Engineer: The target is acyl carrier protein: MRHEWGQQPVIPVAGSRRKHGPADFTFAWRCTVDVYERVKRIIVDQLGVDEAKVTPEARFRQDLEADSLDLVELIMAFEEEFGGEISDEDAQKITSVGEAVNYLQSHMKE

The starting design is a 90-residue minibinder: MSSREELFKIFLKAIRRMVDRYFGKYDDGPDLLRRFEEIARRAPNPDVFLFRFMRLIERELKRQGGKPPPDMREMMKIFYRHYEKIWRAR

The predicted pose of the binder on its target:
């Protein structure tokens, strides 16, 4: 479907005062939060873990119980979501959720 | 001849069957076989083997417009286990 994307709901309830800060400051903050939320969604979907366990400090193997196949599939899912390529050397360095977010923020294409 | 070498030969035959089954219809099937075998020979550890091997499968399936085989996850578990056994025996 769909041709009606321009009318997506806005959440004006934050209008207790004003929308989030200036456009340049809000953009940088939203980009960081957006990457973390997208990474968390992928992890929850792929591993079936409790969302509350997916913290920046969580380690894929030790805390989220991912095996080696799970990790490869996660890396490839990150590549597909963010449009980049992760080398095997870099993939070996990505051992926690926070490391994944930091890597993807640094190498993500707009 | 060592049992590690015999296990590795058996593993290479399994790789060949996988390539013939999923990629043997295409002109570059023999080149793909060499690339898969090179990953098995050169990977520094089982996790890098798995990453490179699965990445090559996904890229070639995407390039050819194919779908992942329905048994790919189970097949990769078996290949990982075999490679790990060979790697530990070195």

How does it sit on the target?

Analyst: The structures and the shifts in binding are all computed, not measured. The binder's third helix lays Leu50, Phe51 and Met54 across a hydrophobic patch that includes target Leu69, Val72, Ile75 and Met76. Around it, binder Arg52, Arg55 and Arg59 pair with target Asp88, Glu79 and Glu85, respectively, and binder Asp47 with target Arg61. The fourth helix brings Arg73, Lys77 and Tyr80 alongside target Ser68 and Leu69.

Engineer: Evaluate the binder change Tyr80His: better, worse or equivalent?

Analyst: A better binder, by prediction. Tyrosine packs against target Ser68 and hydrogen-bonds to it, while histidine only grazes it, so the contacts don't explain the gain. His80 joins the parent sequence, the best design so far, against which each trial is judged.

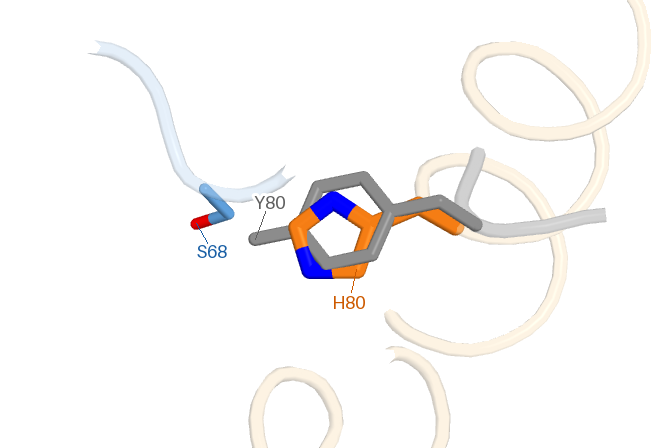
Tyr80His beside target Ser68, with the old side chain gray, the new one orange and target residues blue. Only one of the repeated predictions is pictured each time, with dashes for its possible hydrogen bonds; the text follows the consensus of the predictions, so the two can differ.

Engineer: Any binding penalty or bonus from Phe53Ala with Glu58His?

Analyst: A predicted bonus, and both are kept. Binder position 53 has no lasting target contact either way, and position 58 rests on target Met76 before and after. Elsewhere, binder Lys77 gains a salt bridge to target Asp67. Shedding a negative charge may suit this acidic surface, but neither change can be credited alone.

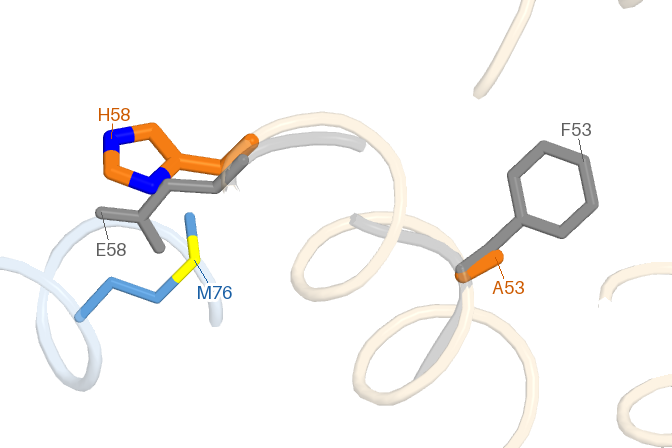
Glu58His and Phe53Ala, with target Met76.

Engineer: Say what Arg42Glu does to the interaction.

Analyst: Nothing notable; the modelled interaction holds. This position on the binder's second helix doesn't steadily engage the target with either charge. The parent sequence keeps Arg42.

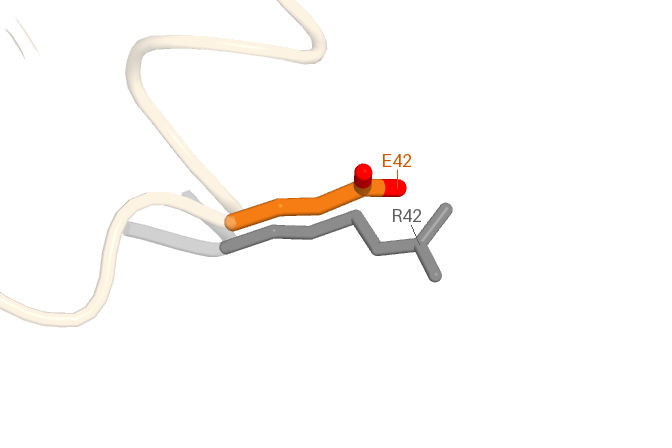
Arg42Glu, with no target residue near enough to draw.

Engineer: In the model, does Arg55Glu tighten or loosen the complex?

Analyst: It loosens it greatly, leaving no reliable placement for the binder. Arginine bridges to target Glu79, lies against Glu85 and hydrogen-bonds to the backbone of Ile86. Glutamate cannot donate that bond and is probably repelled by those acids. Arg55 stays.

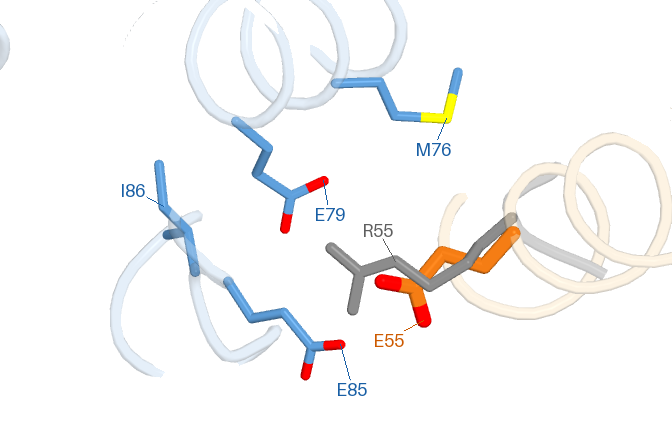
Arg55Glu, with target Met76, Glu79, Glu85 and Ile86.

Engineer: What would you expect Arg52Glu with Arg73Lys to do to binding strength?

Analyst: I would expect it to fall sharply, and both are dropped. In the parent sequence, Arg52 pairs with target Asp88, while Arg73 leans on target Leu69 and bridges to Asp70 and Glu73. The variant has no dependable bound structure. Charge reversal beside Asp88 is a plausible cause, but this trial doesn't separate the changes.

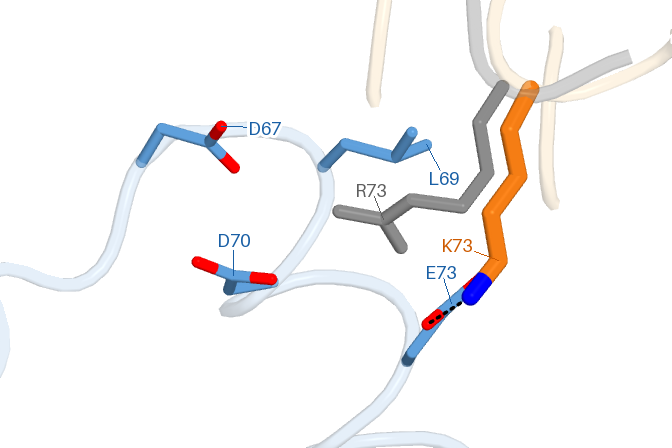
Arg73Lys, with target Asp67, Leu69, Asp70 and Glu73.

Engineer: What's the effect of Arg52Asp on binding?

Analyst: Negative, and strongly so in the prediction. An acid replaces the salt-bridge partner of target Asp88, and the binder's position becomes uncertain. Attraction has probably turned to repulsion. Arg52 remains.

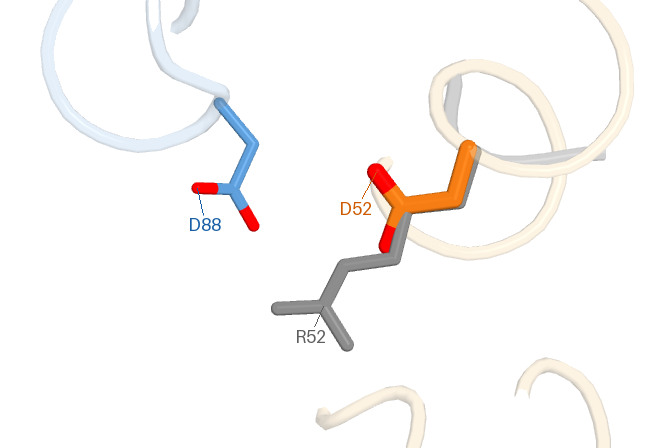
Arg52Asp, with target Asp88.

Engineer: Evaluate Arg52Phe with Lys77Leu: better, worse or equivalent?

Analyst: A far worse predicted binder, so neither is kept. Hydrophobic side chains cannot reproduce the salt bridges from Arg52 to target Asp88 and from Lys77 to target Asp67. Either loss could matter, and there is no trustworthy complex to show where the replacements sit.

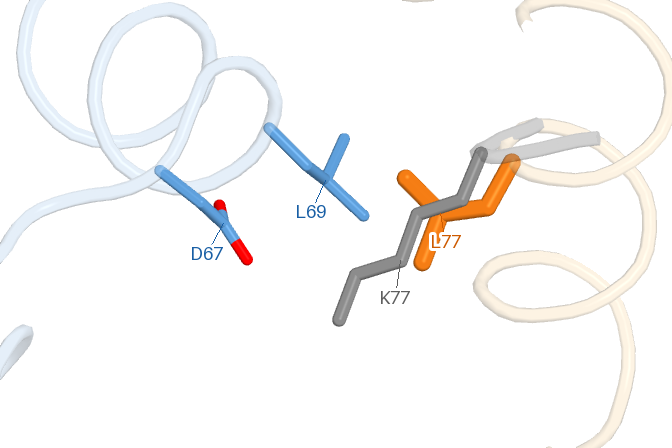
Lys77Leu, with target Asp67 and Leu69.

Engineer: Any penalty or bonus from Met54Ala?

Analyst: A predicted penalty. Methionine covers target Leu69 and Val72, whereas alanine reaches only Val72. Binder Leu50 also loses touch with target Val72, and binder Val48 with target Asp88. The long side chain seems to help seat the helix, and Met54 stays.

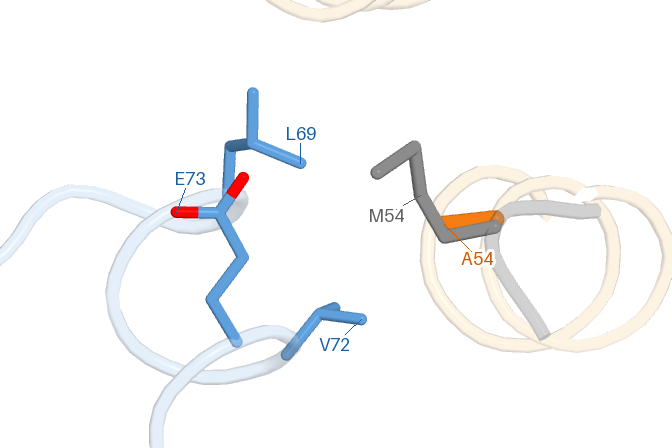
Met54Ala, with target Leu69, Val72 and Glu73.

Engineer: Say what Lys77Arg does to the interaction.

Analyst: It tightens the modelled interaction. Arginine keeps lysine's salt bridge to target Asp67 and its packing against Leu69, and also pairs with Asp70. Its broad guanidinium group probably spans neighbouring acids more easily than lysine's amine. Arg77 enters the parent sequence.

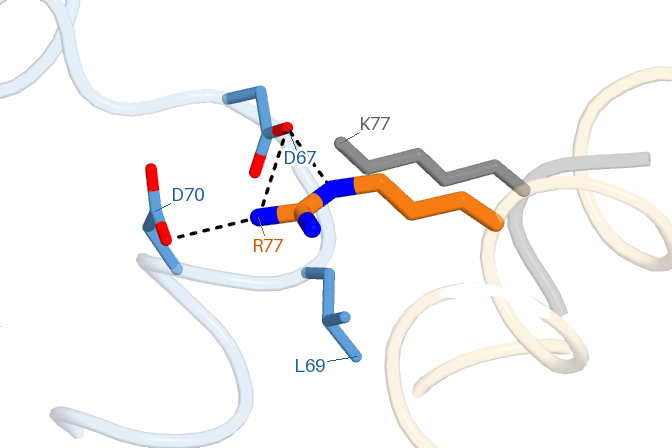
Lys77Arg, with target Asp67, Leu69 and Asp70.

Engineer: Does Leu50Lys tighten or loosen the computed complex?

Analyst: It loosens it severely, and no convincing bound arrangement is predicted. Leucine nestles against target Ser68, Leu69 and Val72. Lysine would bring a charge into that largely nonpolar spot, probably giving up water with little in return. Leu50 is retained.

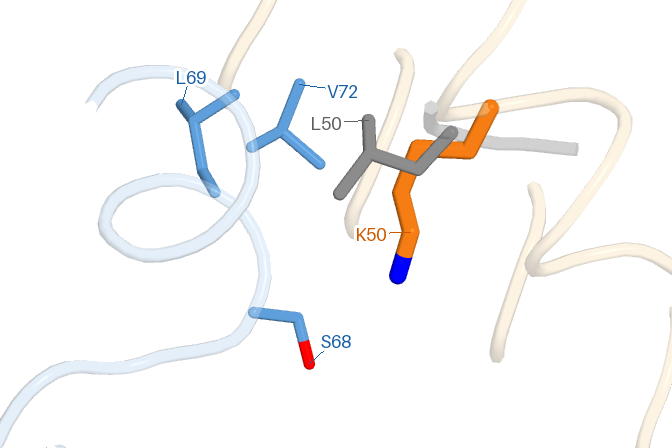
Leu50Lys, with target Ser68, Leu69 and Val72.

Engineer: What would you expect Phe51Leu to do to binding strength, if anything?

Analyst: Strengthen it, the prediction says. Leucine keeps the ring's contacts with target Val72 and Asp88 but gives up Ile75 and Ala91. Meanwhile, binder Arg55 gains packing against target Met76 and a salt bridge to Asp88. The smaller side chain may give that arginine room to settle. Leu51 is carried forward.

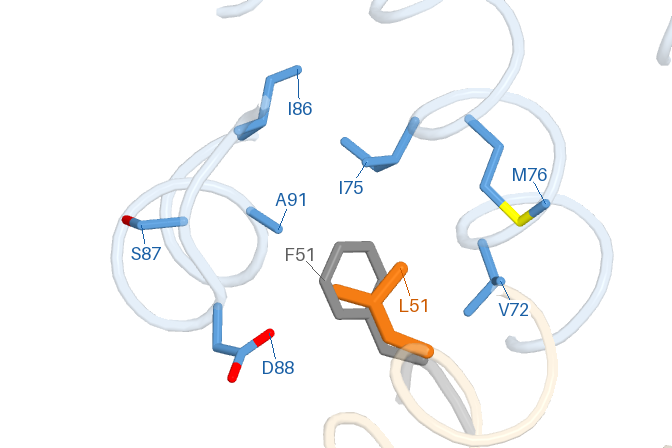
Phe51Leu, with target residues including Val72, Ile75, Met76, Asp88 and Ala91.

Engineer: What's the effect of Met54Gly?

Analyst: Negative, as modelled. Glycine loses the packing against target Leu69 and Val72 and merely brushes target Met76. Binder Leu51 now reaches target Ile75, and the binder's own Met76 meets target Leu69, but that apparently doesn't compensate. As with alanine, lost hydrophobic coverage is a likely cause, and the change is dropped.

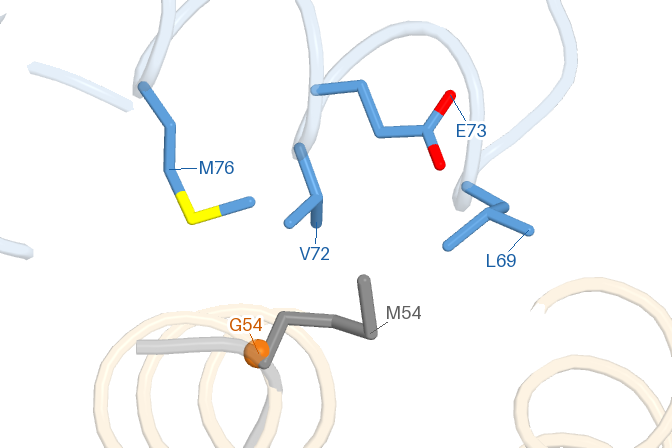
Met54Gly, with target Leu69, Val72, Glu73 and Met76.

Engineer: Evaluate Arg55Lys: better, worse or equivalent?

Analyst: About equivalent, by prediction. Lysine keeps the contacts with target Met76, Glu79 and the Ile86 backbone, but loses the salt bridges to Glu85 and Asp88. Alongside the glutamate trial, this suggests that a long, positive side chain matters more than those extra pairings. The parent sequence keeps Arg55.

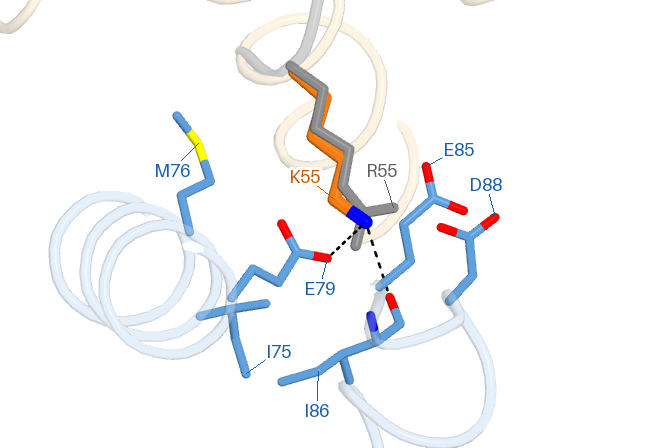
Arg55Lys, with target Ile75, Met76, Glu79, Glu85, Ile86 and Asp88.

Engineer: Any penalty or bonus from Met54Leu with His80Pro?

Analyst: A large predicted penalty, and neither is adopted. In the parent sequence, Met54 covers target Leu69 and Val72, and His80 rests on target Ser68; the variant can't be placed with confidence. Proline may disrupt the fourth helix, or branched leucine may fit poorly, but the trial can't tell these apart.

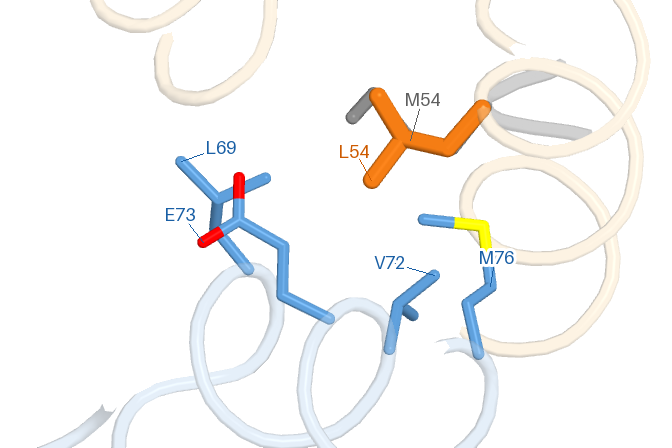
Met54Leu, with target Leu69, Val72, Glu73 and Met76.

Engineer: Say what Pro30Glu does to the interaction.

Analyst: Nothing notable; the predicted interaction holds. Neither residue makes a persistent target contact from this spot on the binder's second helix. Pro30 stays.

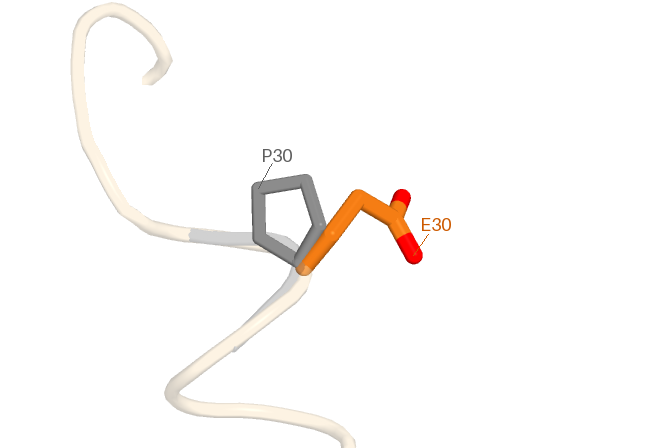
Pro30Glu, with no target residue close enough to show.

Engineer: In the model, does Arg52Glu alone tighten or loosen the complex?

Analyst: It loosens the modelled complex greatly and isn't kept. Glutamate still lies against target Asp88, but like charges now face each other where the salt bridge was. This change is damaging even without Arg73Lys, and losing that bridge fits every replacement tried at position 52.

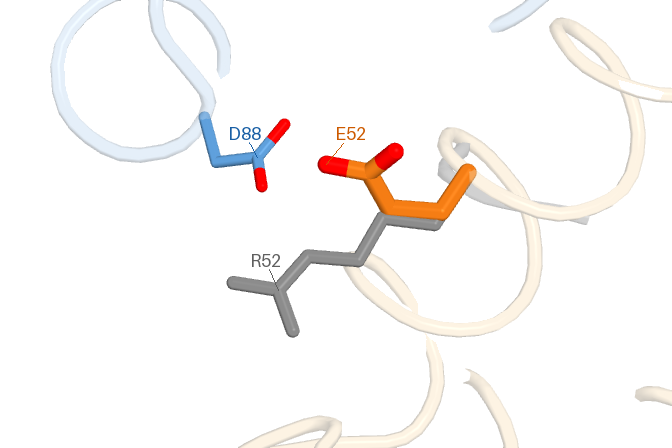
Arg52Glu, with target Asp88.

Engineer: Which design comes out best overall?

Analyst: The one carrying Phe51Leu, Phe53Ala, Glu58His, Lys77Arg and Tyr80His: MSSREELFKIFLKAIRRMVDRYFGKYDDGPDLLRRFEEIARRAPNPDVFLLRAMRLIHRELKRQGGKPPPDMREMMRIFHRHYEKIWRAR

It is predicted to bind far better than the starting design, with a confidently modelled interface.

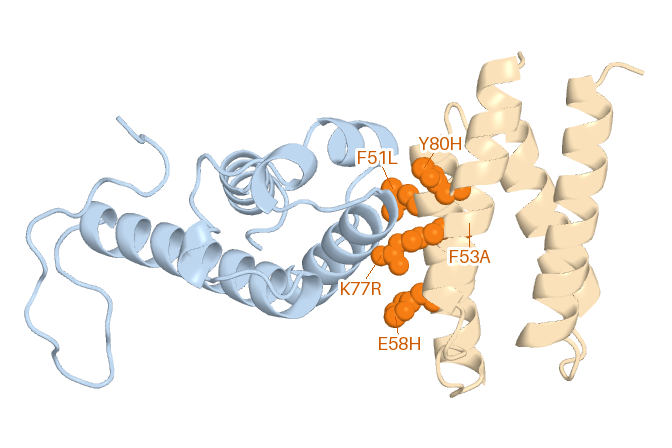
The whole final complex, with the target pale blue, the binder pale orange and side chains that differ from the start as orange spheres.

Engineer: What does this target want from a binder?

Analyst: The predictions favor a hydrophobic centre flanked by positive charges. Over target Leu69 and Val72, they favor binder Leu50 and a long nonpolar side chain like Met54, with leucine preferred to phenylalanine at 51.

Around that centre, they favor binder Arg52 facing target Asp88, arginine or lysine at 55 facing target Glu79 and the Ile86 backbone, and Arg77 spanning target Asp67 and Asp70. Binder Arg73 also pairs with target acids, though it is never changed alone. Histidine is preferred to tyrosine at 80 for unclear reasons, and Ala53 and His58 are supported only as a pair.

They disfavor acids at binder positions 52 and 55, lysine at 50, and very small residues at 54. Proline at 80 is suspect, though it is tried only alongside another change. Acids aren't unwelcome everywhere: binder Asp47 pairs with target Arg61, and glutamate at 30 or 42, off the interface, makes little predicted difference.